Side-chain replacements in a minibinder designed against flavin reductase

The target was a flavin reductase from Micromonosporaceae.

Target sequence: MSGSRSHIPSRPLWYCHSCPGVPWPCPPARASLLAEYADDRTALAVYLGSNLYEALADLHRLRPNPGPDAAAVFARFLAWAVPPRAPYWPEGEPSRNQRP

Starting binder sequence: SSRALRRFLRFMRLYERGVRKSSESRAKIYLEAFLPVAKYVYISFVSETSDESDDSEEVKKKIAKVADNEARNGPNVEAREDLMEALLRLIERR

The predicted pose of the binder on its target:
């Protein structure tokens, strides 16, 4: 019934273009990105890191005081995309999506 | 892959622009996000490749060094650039 829709970010607020009121990356965008980068997870990580930087810049421009919470935006952009067999990191910085 | 390398080169340019050409408050945001992103890229690379090379171990050590130094002394541009180049070498070889 409905046609396919592109789930890309709508700047400068970084909501999903196709999901009203939903922050990018929305659930469909996450699924699409995992599928697109299935054999190239390093590239996905770098892409999401670049989007994080662009988002931080946009959000800071819109609201410079106190500015965006970098940790919160990091979790939103990257934490869901941890590879299934992420190595343990001994310095106490946990991988958040190692749980079923 | 050549895609990972192209994207990492763009990431390096975004970081440099954000740190060099931004106000102090905006540059601070880029500085605060750098290490978490660098760690995340490294973890993704090792998980994808199962790499155990000396280059991979070097990146791990540099991440730990940056984290320790910055917890005590604040951001260190030289150490961050050193880590960035080590990550580039790692991705470039693959």
């Amino acid at each position: 019934m409905s046609g396919s829709r592109s789930h890309i970010p709508s700047r400068p607020l970084w909501y999903c273009h196709s999901c009203p009121g939903v922050p990018w990356p929305c659930p469909p965008a996450r699924a699409s990105l995992l599928a697109e980068y299935a054999d190239d997870r390093t590239a996905l990580a770098v892409y999401l890191g670049s989007n994080l930087y662009e988002a931080l810049a946009d959000l800071h421009r819109l609201r410079p005081n106190p500015g965006p919470d970098a940790a919160a935006v990091f979790a939103r952009f990257l934490a869901w995309a941890v590879p299934p067999r992420a190595p343990y990191w001994p310095e106490g910085e946990p991988s958040r999506n190692q749980r079923p | 892959s050549s895609r990972a390398l192209r994207r990492f080169l763009r990431f390096m340019r975004l970081y440099e622009r954000g740190v060099r050409k931004s106000s102090e408050s905006r540059a601070k945001i880029y500085l605060e996000a750098f290490l978490p992103v660098a760690k995340y890229v490294y973890i993704s690379f090792v998980s994808e490749t199962s790499d155990e090379s000396d280059d991979s171990e070097e990146v791990k050590k540099k991440i730990a060094k940056v984290a320790d130094n910055e917890a005590r002394n604040g951001p260190n541009v030289e150490a961050r650039e050193d880590l960035m180049e080590a990550l580039l070498r790692l991705i470039e070889r693959r």

All structures and outcomes here were predicted by computer, and none was measured.

The first variant changed binder Arg7 to His, Tyr15 to Phe, Tyr30 to Arg and Ser44 to Ala. Arg7 had contacted target Tyr37, Val46 and Tyr47, both binder tyrosines met target Tyr53, and Ser44 only grazed the surface. The variant showed predicted binding similar to that of the parent, the best design so far. Those contacts survived and His7 added target Ala43, suggesting adequate substitutes.

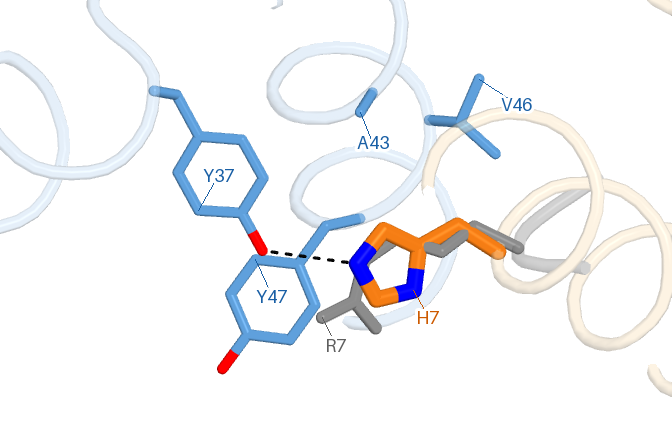
Arg7 to His near target Tyr37, Ala43, Val46 and Tyr47, with the old side chain gray, the new orange and the target blue. In every panel, a dashed line is a polar contact in that particular model; the text counts only contacts that most of the models share.

Binder Phe11, lying against target Val46, Gly49, Ser50 and Tyr53, became Ile, and Tyr40, hydrogen-bonded to the target backbone around Leu78, became Phe. Affinity was estimated to be close to the parent's. Ile11 kept the same partners and Phe40 packed without those bonds, so the hydroxyl appeared dispensable.

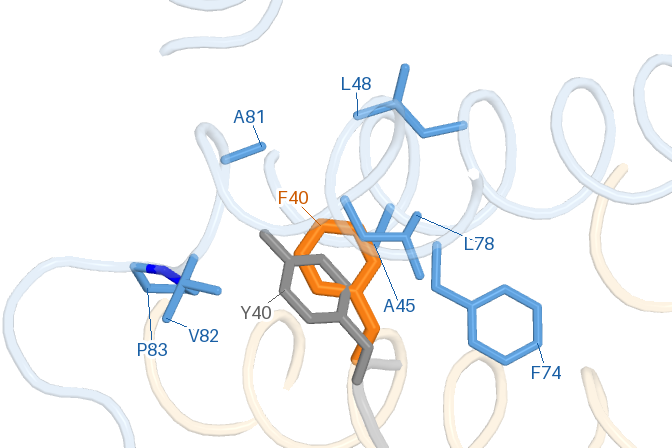
Tyr40 to Phe near target Leu78, Ala81 and Val82.

Binder Phe11 was next changed to Leu, and Lys60, which rested on target Trp89, to Glu. Upon these replacements, the complex was predicted to form far less readily. Leu11 retained only target Ser50, and Glu60 left Trp89. Lost packing was a likely cause, though neither replacement was isolated.

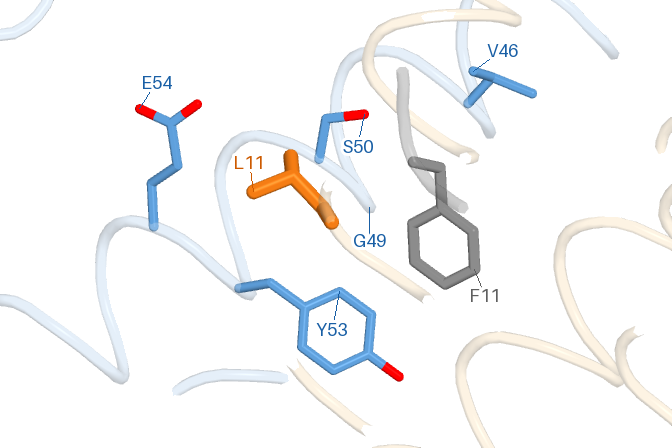
Phe11 to Leu near target Val46, Ser50 and Tyr53.

Binder Ser44, barely reaching target Arg41, Thr42, Ala45 and Pro83, was changed to Val. This variant was a stronger predicted binder and became the parent. Val44 packed against Arg41, Ala45 and Pro83, its branched nonpolar side chain probably filling space that serine left open.

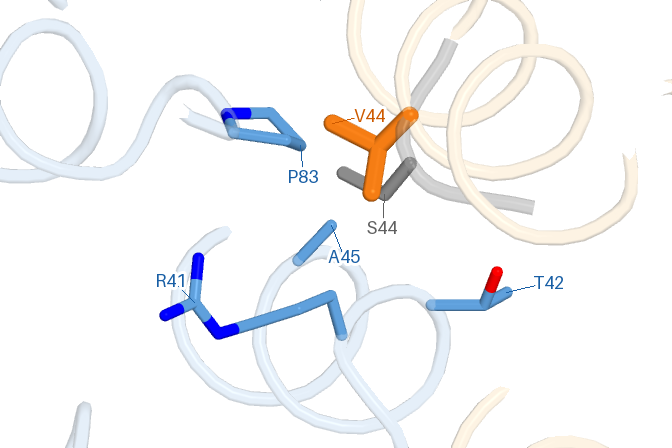
Ser44 to Val near target Arg41, Ala45 and Pro83.

Binder Ile29 became Val, Glu32 became Pro, Ile43 became Ala and Ser47 became Ile. On the target, Ile29 had touched Leu56 and His60, Ile43 had met Trp89, and Ser47 had met Pro83; Glu32 had no steady partner. With these replacements, predicted affinity fell sharply. Ala43 lost Trp89, although Ile47 added target Ala86 and Pro87. That loss, or a helix disturbed by proline, may have been responsible.

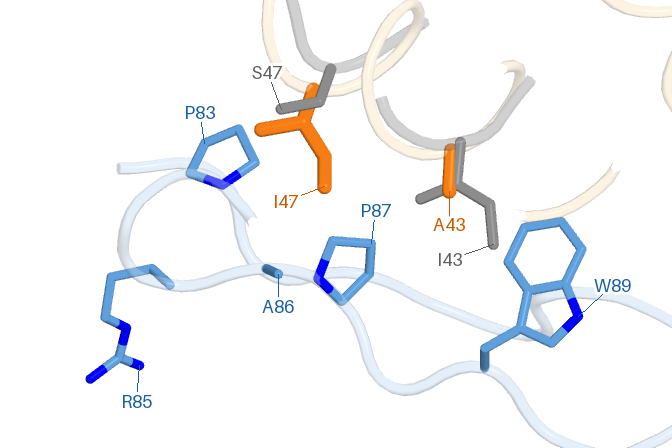
Ser47 to Ile and Ile43 to Ala near target Pro83, Pro87 and Trp89.

Binder Arg26, against target His60 and near the like-charged Arg61, was changed to Trp. The variant showed much poorer predicted binding. Trp26 still met His60, but the binder shifted and its Ser1 and Arg3 lost their bonds to target Asp40. The bulky ring may not have fitted the original arrangement.

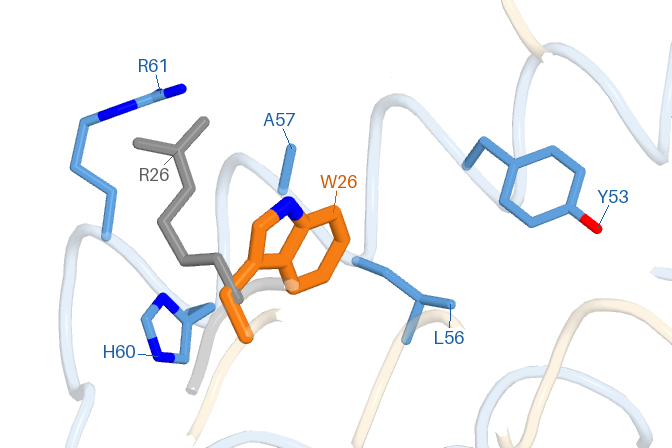
Arg26 to Trp near target Ala57, His60 and Arg61.

Another variant changed binder Phe8 to Met, Phe11 to Tyr, Ala33 to Ser and Val37 to Leu. The first three had together covered target Val46, Gly49 and Tyr53, while Val37 brushed target Phe74. Affinity was estimated to be far below the parent's. The binder could not be placed reliably, so no new contacts were available to explain why.

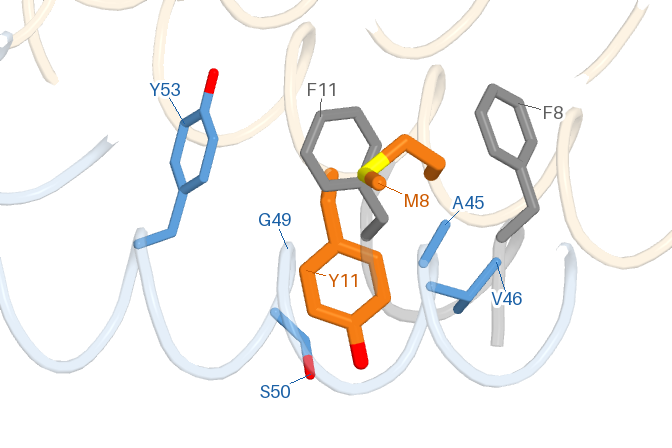
Phe11 to Tyr and Phe8 to Met near target Val46, Gly49 and Tyr53.

Binder Glu48, hydrogen-bonded to target Asp40, Arg41 and Thr42, became Gln, and Lys60, now without a steady partner, became Arg. The modelled complex formed much less readily. Gln48 kept similar bonds and Arg60 reached target Trp89, but binder Arg3 lost its salt bridge to Asp40. A carboxylate may have suited the backbone amides there better, though the two effects were not separated.

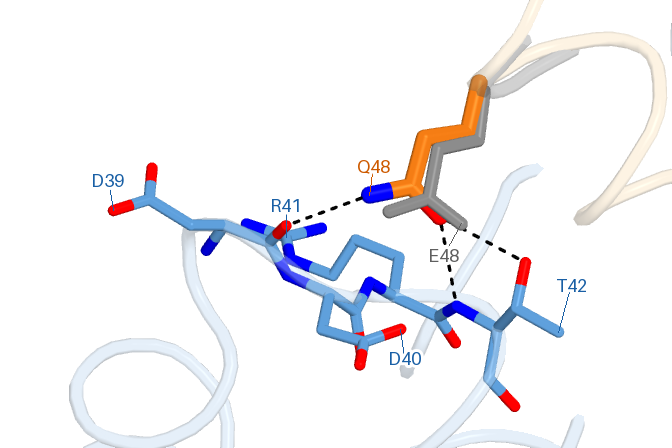
Glu48 to Gln near target Asp39, Asp40, Arg41 and Thr42.

Binder Ser25 and Lys39, which grazed target His60 and Glu91 respectively, both became Arg. The variant was predicted to be about as effective a binder as the parent. Arg25 hydrogen-bonded to target His60 and Asn65, while Arg39 found no lasting partner. Competition from water may have limited the value of those bonds.

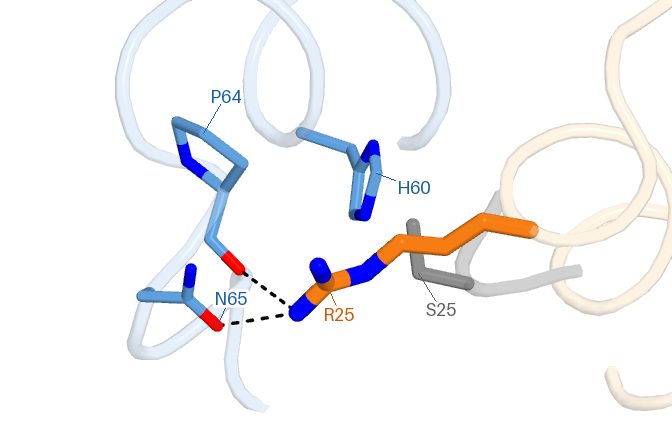
Ser25 to Arg near target His60, Pro64 and Asn65.

Binder Met12 became Ala, Val41 became Ile, Val44 became Ala and Lys60 became Glu. Only the valines had steady contacts, both including target Ala45. With these replacements, predicted affinity held steady. Ile41 kept target Ala45 and Val46, whereas Ala44 largely lost its packing. The larger isoleucine may have compensated.

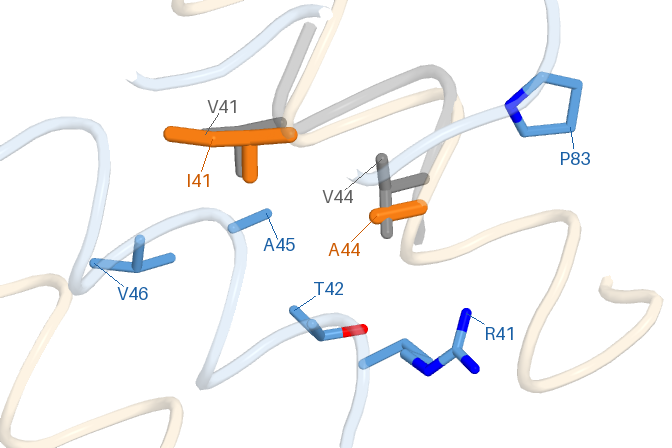
Val44 to Ala and Val41 to Ile near target Arg41, Ala45 and Val46.

Binder Lys39, skimming target Glu91, was changed to Val, and Ser47, against target Pro83, to Gly. The variant showed far poorer predicted binding and had no dependable position on the target. Glycine and valine both favor helices relatively weakly, so the binder's second helix may have been destabilized.

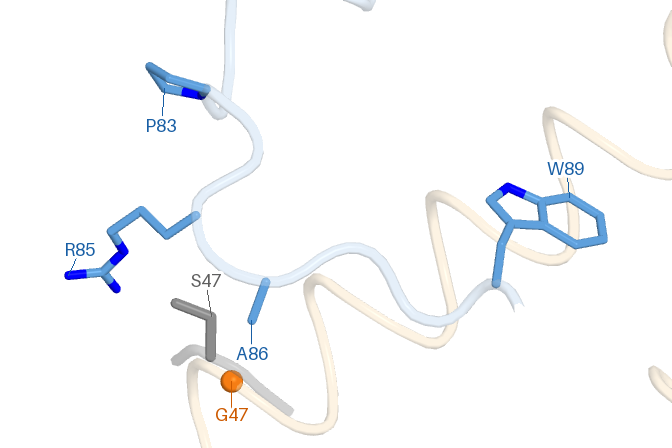
Ser47 to Gly near target Pro83, Arg85 and Ala86.

Binder Ser25, at the edge of target His60, was then changed to Arg alone. Estimated affinity stayed near the parent's. This time Arg25 only brushed target His60 and Pro64, suggesting that its earlier hydrogen bonds were incidental.

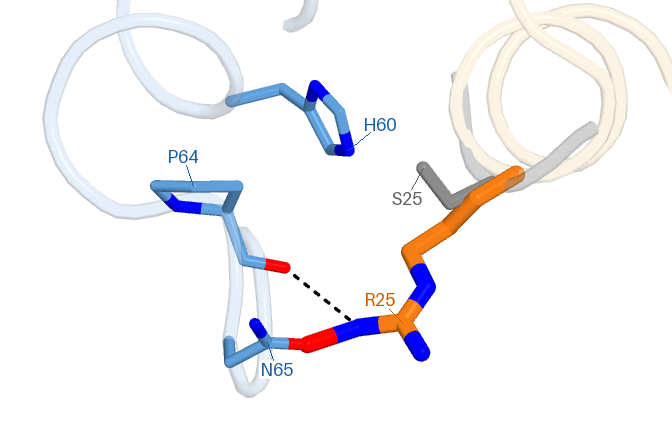
Ser25 to Arg beside target His60, Pro64 and Asn65.

The next variant changed binder Arg7 to His, Leu14 to Gln, Tyr40 to Asn and Phe45 to Tyr. On the target, Arg7 had bonded to Tyr37, Leu14 had met Ser50 and Glu54, Tyr40 had lain among Ala45, Phe74, Leu78 and Val82, and Phe45 had touched Thr42. The complex was predicted to form more readily, and this variant became the parent. Gln14 hydrogen-bonded to Ser50 and Glu54, His7 added target Ala43, Asn40 kept only Leu78, and Tyr45 stayed on Thr42. Matching glutamine to polar neighbors plausibly helped, but no replacement could be credited alone.

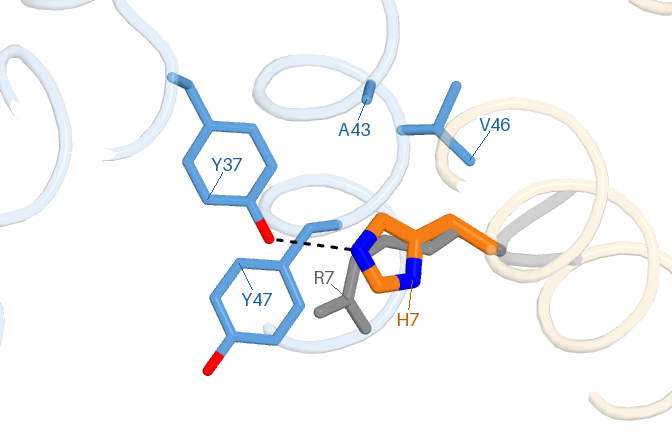
Arg7 to His near target Tyr37, Ala43, Val46 and Tyr47.

Binder Ser1 became Tyr, Arg3 became Asn, Ile29 became Val and Pro36 became Thr. On the target, Ser1 had bonded to Asp40, Arg3 had paired with Glu36 and Asp40, Ile29 had met Leu56 and His60, and Pro36 had met Phe74. The variant was a weaker predicted binder. Thr36 kept Phe74, but Val29 lost His60 and the bonds from positions 1 and 3 disappeared. Lost charge pairing probably contributed.

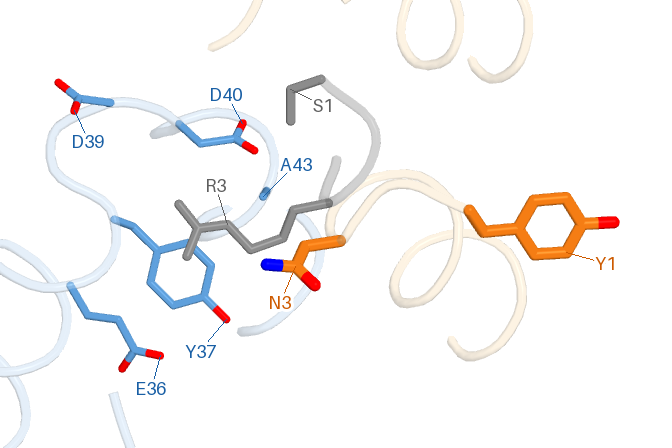
Arg3 to Asn and Ser1 to Tyr near target Glu36, Tyr37 and Asp40.

Binder Ser50, a loop residue with no lasting target contact, was changed to Gly. With glycine there, predicted affinity was essentially unchanged. Gly50 also stayed clear of the target, which likely explained the tolerance.

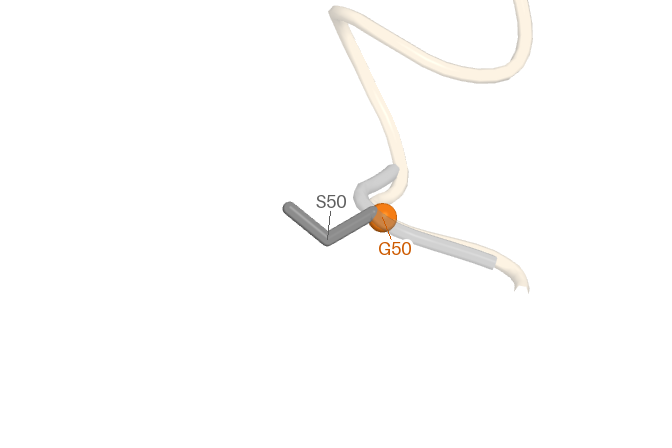
Ser50 to Gly in the binder, with no target residue near enough to draw.

Binder Asn40, against target Leu78, became Ala, and Val46, just reaching target Pro87, became Arg. The variant showed better predicted binding and became the parent. Ala40 contacted target Phe74 and Leu78, Arg46 lay against target Tyr88, and binder Arg10 gained bonds to target Ser50 and Glu54. Alanine may have suited the nonpolar patch better than an amide, and arginine's reach may also have helped.

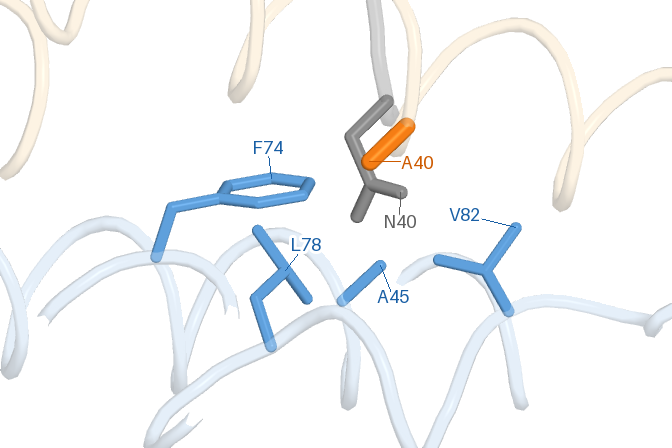
Asn40 to Ala near target Phe74, Leu78 and Val82.

Binder Val44, against target Arg41, Ala45 and Val82, became Ala, and Ile91, grazing target Thr42, became Leu. Affinity was estimated to be similar to the parent's. Both new residues touched the target only lightly. New contacts from binder Ala4, Ala40 and Tyr45 may have offset the lost valine packing.

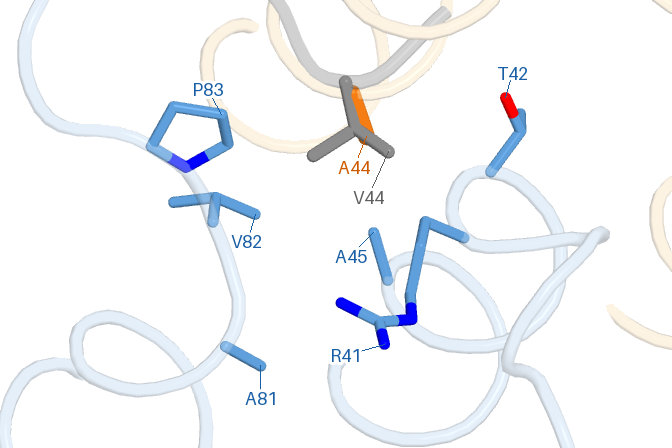
Val44 to Ala near target Arg41, Ala45 and Val82.

Binder Arg10, bonded to target Ser50 and Glu54, became Trp, and Ile29, against target Leu56, His60, Gly67 and Pro68, became Leu. The modelled complex formed about as readily, and the parent was retained. Trp10 packed against target Tyr47, Ser50 and Glu54 and hydrogen-bonded to Glu54, perhaps making up for the lost salt bridge. Leu29 kept only His60 and Pro68.

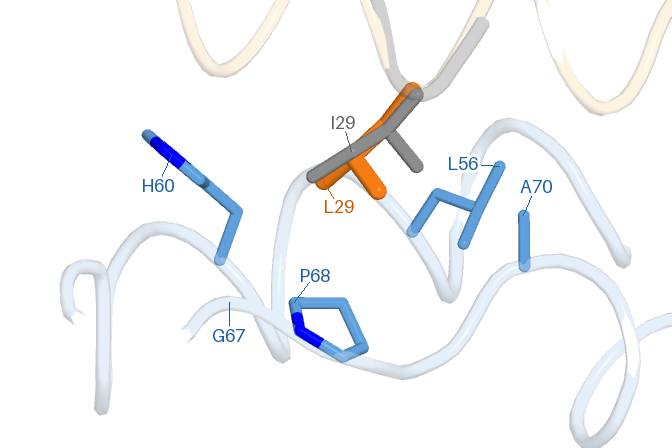
Ile29 to Leu near target Leu56, His60 and Pro68.

The best design overall carried Arg7 to His, Leu14 to Gln, Tyr40 to Ala, Ser44 to Val, Phe45 to Tyr and Val46 to Arg. It was predicted to bind far better than the starting design, with a confidently modelled interface.

Final binder sequence: SSRALRHFLRFMRQYERGVRKSSESRAKIYLEAFLPVAKAVYIVYRSETSDESDDSEEVKKKIAKVADNEARNGPNVEAREDLMEALLRLIERR

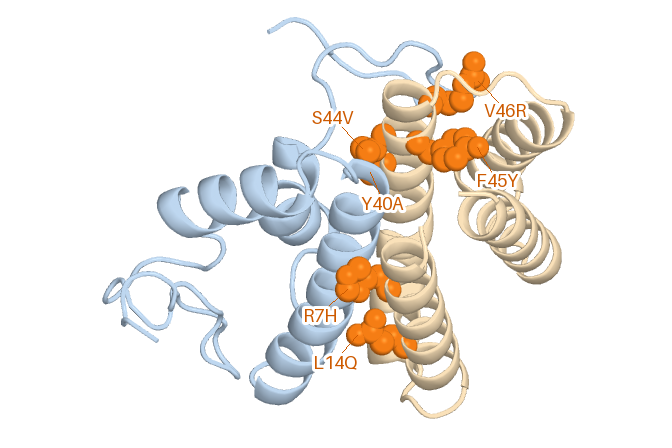
The final complex, with the target pale blue, the binder pale orange and side chains that differ from the start as orange spheres.

The predictions favored an interface carried by the binder's first two helices. In the first, they favored Arg3 facing target Asp40, His or Arg at position 7 beside target Tyr37, nonpolar Phe8 and Phe11 over target Val46, Gly49 and Tyr53, and polar Gln14 at target Ser50 and Glu54. In the second, they favored compact nonpolar residues at position 40, against target Phe74 and Leu78, and at position 44, against target Arg41 and Ala45. Binder Arg46 at target Tyr88 and Glu48 along the target backbone near Thr42 completed the pattern. Of the retained replacements, only Val44 was shown to help by itself.

The predictions disfavored Trp at binder position 26. With less certainty, because these came in combinations, they also disfavored Leu or Tyr at 11, loss of charge at 3 or 48, shortening Ile43, and introducing proline or glycine into the second helix.